# Fitting a nanobody to ExbD

How can a binder cover a greasy patch while satisfying the polar groups around it? This site on the biopolymer transporter ExbD poses that problem. A helix exposes aromatic and aliphatic side chains beside a pair of glycines, valine-bearing strands lie alongside, and arginines and lysines border the surface.

Target sequence: MKKTIMPGFLFGSAALLTSCLREGQDAAQLVLNVKRDGGGCRVMLQGERVTSERLMEIGRQAKTRRAIVLHDKETPYKCIGGAVFTLQRAGINRVDVAVWDES

Starting nanobody: QVQLVESGGGLVQAGGSLRLSCAASGYISSIGGMGWYRQAPGKERELVAGILVDDGDTYYADSVKGRFTISRDNAKNTVYLQMNSLKPEDTAVYYCAALRVRRFSRFYWGQGTQVTVSS

Folding the sequences together gives this model.
Amino acid sequence: MKKTIMPGFLFGSAALLTSCLREGQDAAQLVLNVKRDGGGCRVMLQGERVTSERLMEIGRQAKTRRAIVLHDKETPYKCIGGAVFTLQRAGINRVDVAVWDES
Amino acid sequence: QVQLVESGGGLVQAGGSLRLSCAASGYISSIGGMGWYRQAPGKERELVAGILVDDGDTYYADSVKGRFTISRDNAKNTVYLQMNSLKPEDTAVYYCAALRVRRFSRFYWGQGTQVTVSS
Repeated sequence: MKKTIMPGFLFGSAALLTSCLREGQDAAQLVLNVKRDGGGCRVMLQGERVTSERLMEIGRQAKTRRAIVLHDKETPYKCIGGAVFTLQRAGINRVDVAVWDES
Repeated sequence: QVQLVESGGGLVQAGGSLRLSCAASGYISSIGGMGWYRQAPGKERELVAGILVDDGDTYYADSVKGRFTISRDNAKNTVYLQMNSLKPEDTAVYYCAALRVRRFSRFYWGQGTQVTVSS
């Protein structure tokens, strides 16, 4: 698409010219918080606790192909790796991992 | 740094088998998982199989489940991908990867090995 920028334009800009611009440019990545839960794992997706199966469903239908897995220093490695591999199985190819301590 | 060295790729006929190996060395104490990924021409790289270091749990892409097996040897520095019942659609460059999970979590990648399945 050729960008058509007119001076003072924003009411009728090039953005209005495609449905892509109506959808905006803010497809948010999936944000997971992963923590220890006894002998297992607690995985929260944007505030919703999810199982591996639910995460697969959400990942397969997501508009984004990006995710970040947040964990604290107490999170078992298996919980982190499991979340990462599950996202990737679902087609979320760009998964970042970061330590986030909420204390 | 983590270094990953792949071996075992090649040309094989459909229905055949191939075994990939990946040796990890260097700063490996905080690796949480290792896996195999593949990239076919014109496609994005995708997970094929993953294995967790802690408990050995495995993960497979749906397209390879039942045909491929990821395993890790007792030395814990080498992972394998046994590929059986190969199909032409399995043709790709296969990459070994390791996920380091400490303070600055990141993926480390091997150089890739070509697997070509002829019909």

All structures and binding effects here are inferred by computation, not observed in experiments. Numbering runs sequentially along each chain rather than following an antibody scheme. Substitutions are always in the binder, and each mutant is compared with the parent sequence, the best design so far.

## 1. I51T/D55R

In CDR2, I51 only grazes target F85, and D55 grazes target K78. What follows from making one polar and reversing the other's charge?

Result: Predicted affinity falls sharply, and no reliable complex emerges. Arginine may repel target K78, or threonine may weaken the nanobody's own packing.

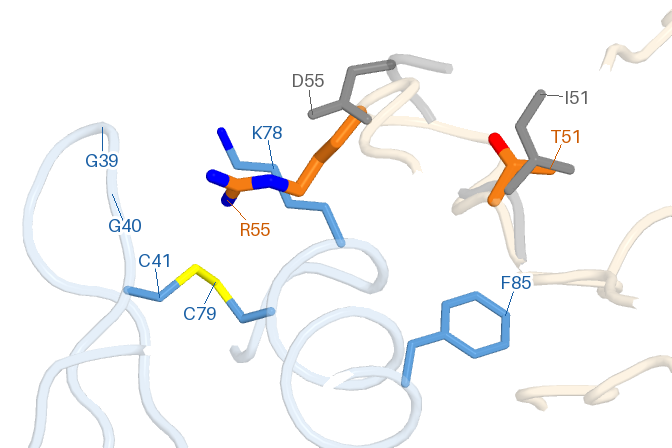
I51T/D55R overlaid on the parent pose near target K78 and F85, with old side chains gray, new ones orange and target residues blue. The close-ups each come from a single predicted structure, whose polar contacts are dashed; the discussion ignores those that don't recur across predictions.

## 2. V101I/F107W

In CDR3, V101 rests against target Y77 and I80, and F107 against target V84. How do larger side chains fare here?

Result: The mutant comes out ahead in the prediction and becomes the parent sequence. Both positions keep their partners, and W107 adds a hydrogen bond to the backbone of target V95, although binder L52 loses contact with target G82. The indole NH, which phenylalanine lacks, may explain the gain, as may isoleucine's extra bulk.

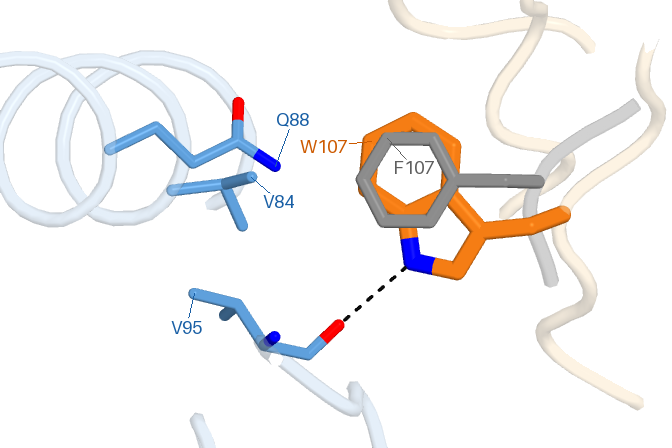
F107W beside target V84, Q88 and V95.

## 3. Y59Q/F104K

Y59 in CDR2 lies across target G82, F85 and R89, while F104 in CDR3 has no steady partner. What if both rings give way to polar chains?

Result: The pair is expected to hurt binding badly. Yet Q59 still meets target F85 and R89 and hydrogen-bonds to R89 and the G82 backbone, while CDR3 gains backbone bonds to target V97 and V99. These contacts do not explain the loss.

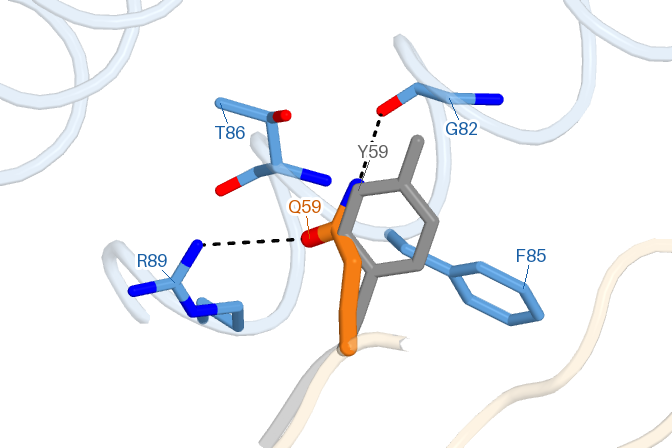
Y59Q beside target G82, F85 and R89.

## 4. Y59R/R103E

Y59 again gives up its place on target G82, F85 and R89, while R103 in CDR3 only brushes target V99. What do the new charges do?

Result: Predicted affinity drops steeply. The nanobody docks differently, with R59 forming salt bridges to target D72 and D101, and E103 a backbone hydrogen bond to target R66. Repulsion between R59 and target R89 may disfavor the original arrangement.

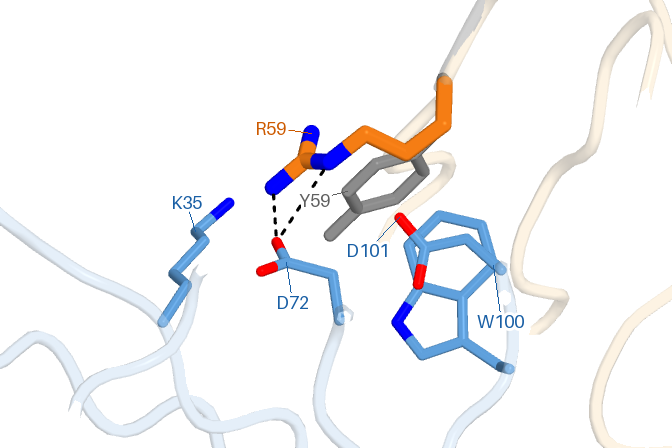
Y59R near target D72, W100 and D101, with the old binder overlaid on the new pose.

## 5. Y59I/R103L

Suppose the same tyrosine on the target helix and arginine near target V99 become aliphatic. How does binding respond?

Result: This is predicted to be very harmful, with no dependable binding mode. Branched isoleucine may be a poor stand-in for a flat ring, though R103L could contribute.

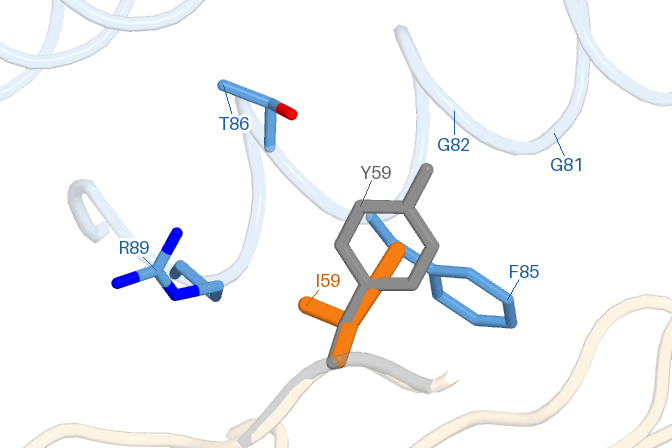
Y59I overlaid on the parent pose beside target G82, F85 and R89.

## 6. G50W/D54S

In CDR2, G50 lightly touches target F85, and D54 hydrogen-bonds to the backbone of target K78. What happens when one grows and the other shrinks?

Result: The mutant comes out far behind in the prediction and cannot be placed reliably. Tryptophan may lack room, and serine may not preserve the hydrogen bond.

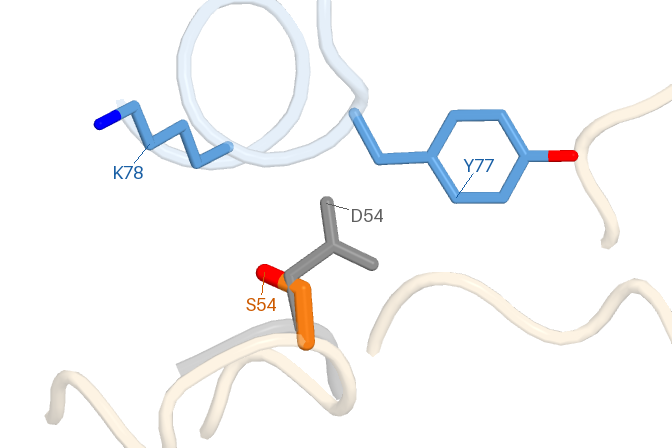
D54S overlaid on the parent pose near target Y77 and K78.

## 7. G33Q

G33 in CDR1 makes no lasting contact with the target. Does giving it a side chain matter?

Result: Predicted affinity rises, and G33Q joins the parent sequence. Glutamine settles against target V84 and F85. This lone substitution earns the credit, probably because its methylene groups fill vacant space beside those nonpolar residues.

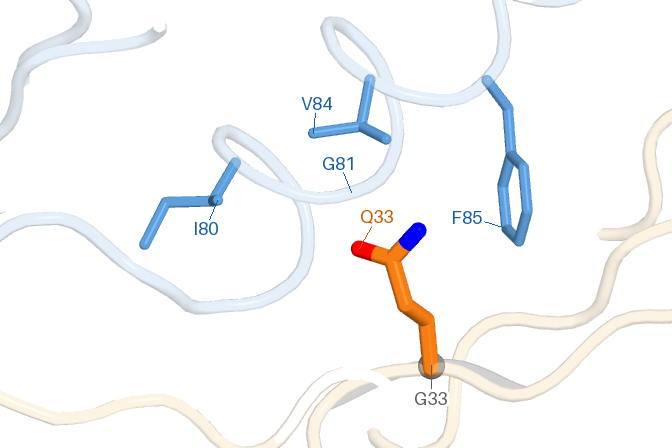
G33Q beside target I80, G81, V84 and F85.

## 8. Q33P/I101F

Q33 now contacts target V84 and F85, and I101 contacts target Y77 and I80. What does a ring at each position do?

Result: The pair is predicted to be harmless but no real improvement, so the parent sequence stays. P33 retains only target F85, while F101 keeps both partners. Each may be tolerated, or their effects may cancel.

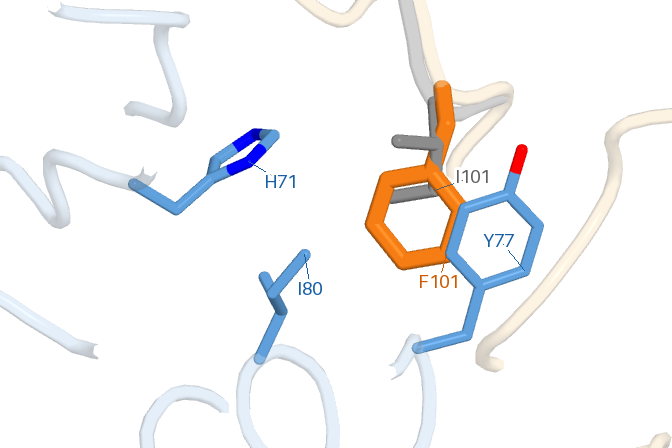
I101F beside target H71, Y77 and I80.

## 9. S30G/R102G

S30 in CDR1 skims target Y77, and R102 in CDR3 skims target H71 and V99. What if both side chains are removed?

Result: The change is expected to help binding, and both glycines are carried forward. G30 still skims target Y77, and G102 target V99, so no new contact explains the gain. Glycine may ease the loop geometry, or losing a positive charge may suit this basic site.

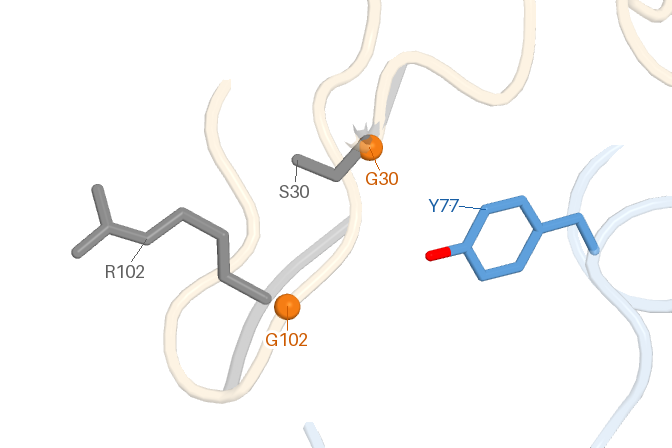
S30G/R102G with target Y77.

## 10. Q33W/I101F

Q33 sits against target V84 and F85, and I101 against target Y77 and I80. How does I101F fare when paired with tryptophan?

Result: Predicted affinity falls a long way. The pose shifts, W33 meets target G81 instead, and binder L52 loses target G81 and F85. F101 keeps its partners and is tolerated in mutant 8, so tryptophan's bulk is the likelier cause.

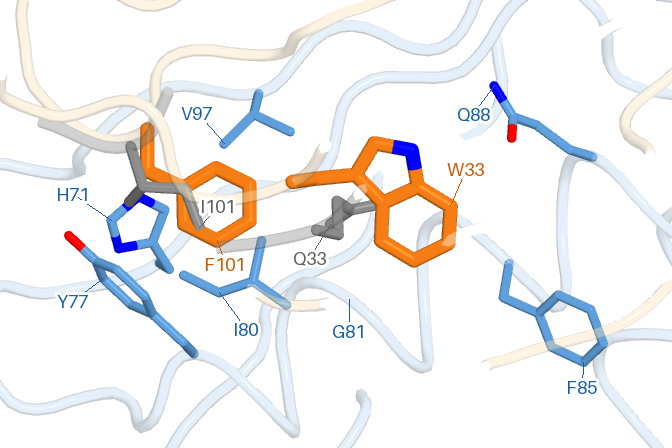
Q33W/I101F among target Y77, I80, G81 and F85.

## 11. G30N/G50L

G30 has only glancing contact with target Y77, as does G50 with target F85. What comes of adding side chains?

Result: The pair is expected to hurt binding severely, and no convincing complex forms. Both mutants that enlarge G50 share this fate, suggesting tight space there, although neither changes it alone.

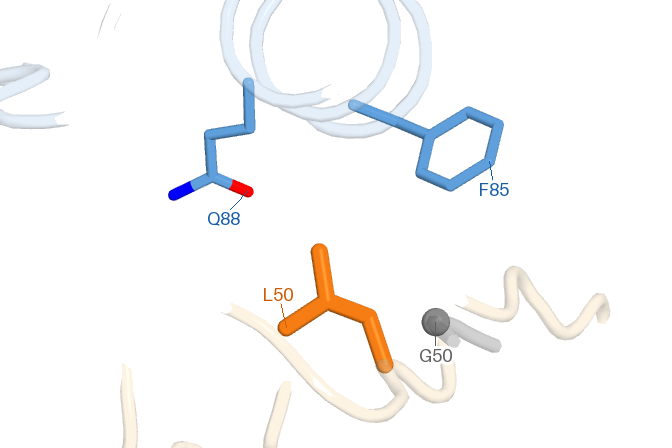
G50L beside target F85 and Q88.

## 12. Y59F/L99W

Y59 covers target G82, F85 and R89, while L99 in CDR3 leans on target V97. What if one loses its hydroxyl and the other becomes tryptophan?

Result: The mutant lands far behind in the prediction, with its placement uncertain. Crowding by W99 is plausible, but cannot be separated from the missing hydroxyl.

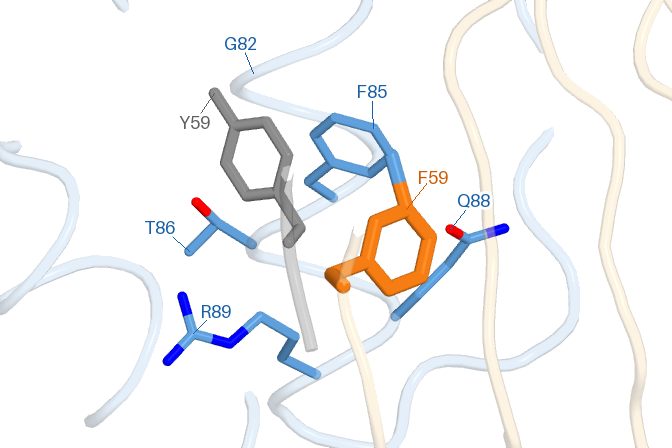
Y59F beside target G82, F85, Q88 and R89.

## 13. R103F/S105L

In CDR3, R103 now lies near the like charge of target K73, and S105 rests on target V97. How do two hydrophobic replacements fare?

Result: They are predicted to be very harmful, leaving no trustworthy pose. Any relief from repulsion may be outweighed by leucine crowding the target strand or by a reshaped loop.

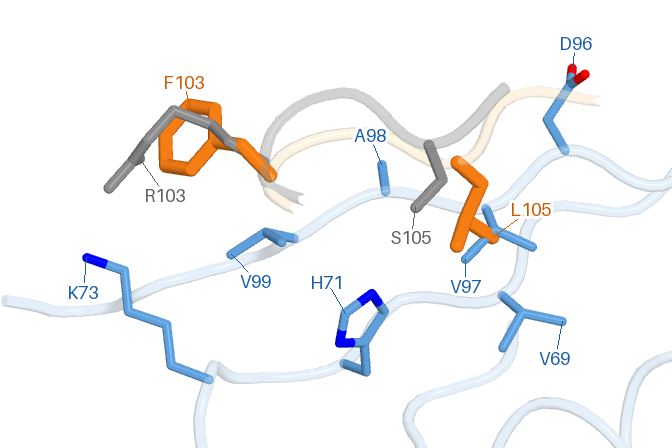
R103F/S105L overlaid on the parent pose near target K73, V97 and V99.

## 14. L52M/I101V

L52 in CDR2 nestles against target K78, G81 and F85, and I101 against target Y77 and I80. What do two conservative substitutions do?

Result: Predicted affinity falls heavily, and no clear docking is found. The starting design accommodates V101, so suspicion leans toward methionine, which may fit the helix less well than branched leucine.

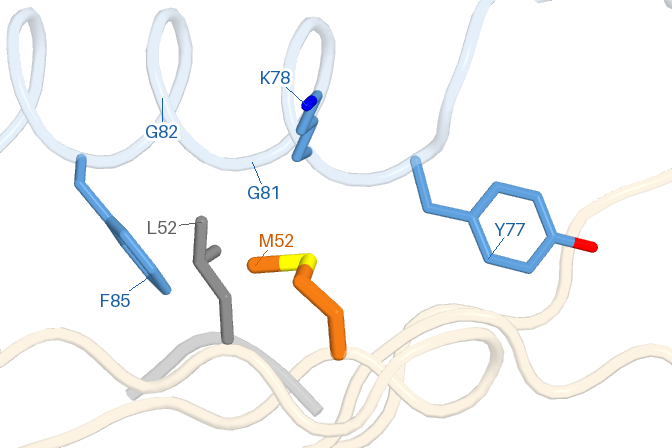
L52M beside target K78, G81 and F85.

## 15. G30K/Y59F

G30 just reaches target Y77, and Y59 spans target G82, F85 and R89. What happens when Y59F comes with a lysine in CDR1?

Result: The mutant comes out behind in the prediction, though by less than the other Y59 mutants. Both positions keep their contacts, leaving the loss unexplained. The missing hydroxyl or the added positive charge could be responsible.

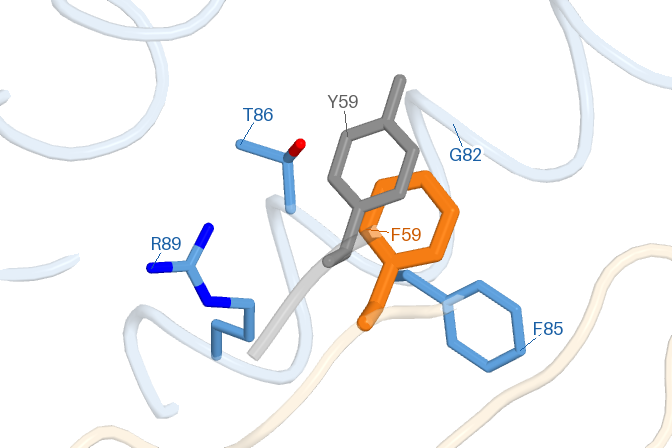
Y59F beside target G82, F85, T86 and R89.

## 16. M34N/S105T

M34 in CDR1 scarcely meets target F85, while S105 lies against target V97. What follows from an amide at one and an extra methyl at the other?

Result: The pair is expected to hurt binding greatly. Both keep their contacts, but binder E44 loses its salt bridge to target R65. Position 34 usually faces the nanobody core, so asparagine may disturb the fold, though threonine could also contribute.

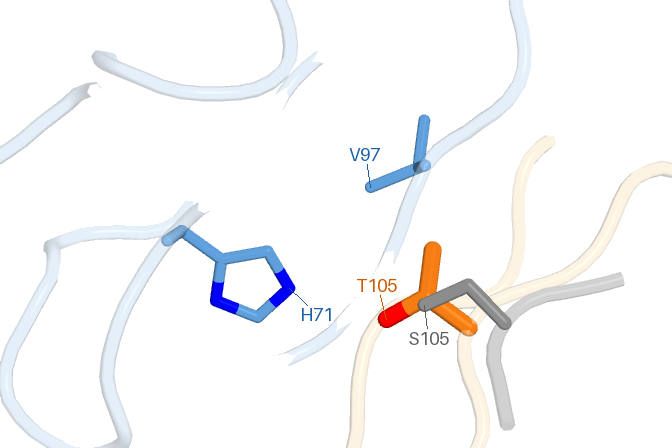
S105T beside target H71 and V97.

## What this target wants

The best design is mutant 9, which carries S30G/G33Q/V101I/R102G/F107W. It comes out far ahead of the start in the prediction, with a confidently modelled interface.

Final sequence: QVQLVESGGGLVQAGGSLRLSCAASGYISGIGQMGWYRQAPGKERELVAGILVDDGDTYYADSVKGRFTISRDNAKNTVYLQMNSLKPEDTAVYYCAALRIGRFSRWYWGQGTQVTVSS

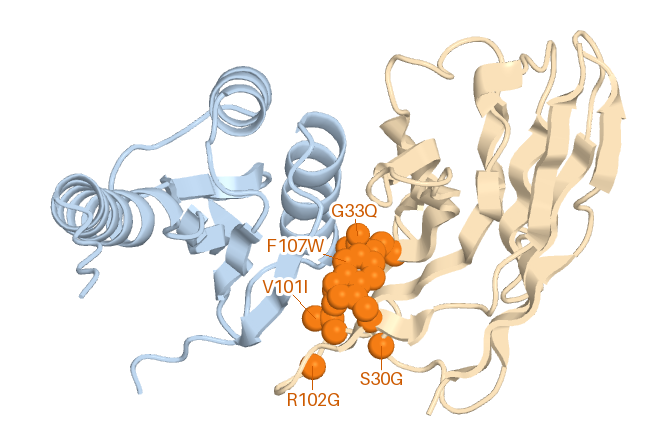
The final complex, with the target pale blue, the binder pale orange and side chains that differ from the start as orange spheres.

The predictions favor closely fitted nonpolar cover for the target helix. Binder L47, L52 and Y59 surround target F85, Q33 reaches target V84 and F85, and a hydrophobic residue at 101 meets target Y77 and I80. Tryptophan at 107 combines packing with a backbone hydrogen bond, while binder L99 and the small S105 lie on target V97.

The framework, left unvaried here, supplies polar partners: Y37 for target Q88, E44 for target R65 and N93, and D62 for target R60 and R89.

The predictions also favor keeping tyrosine at 59, methionine at 34, and glycine at 30, 50 and 102. They disfavor tryptophan at 33 or 99, larger residues at 105, and methionine at 52. Only G33Q is tested alone, so the other preferences remain inferences from paired substitutions.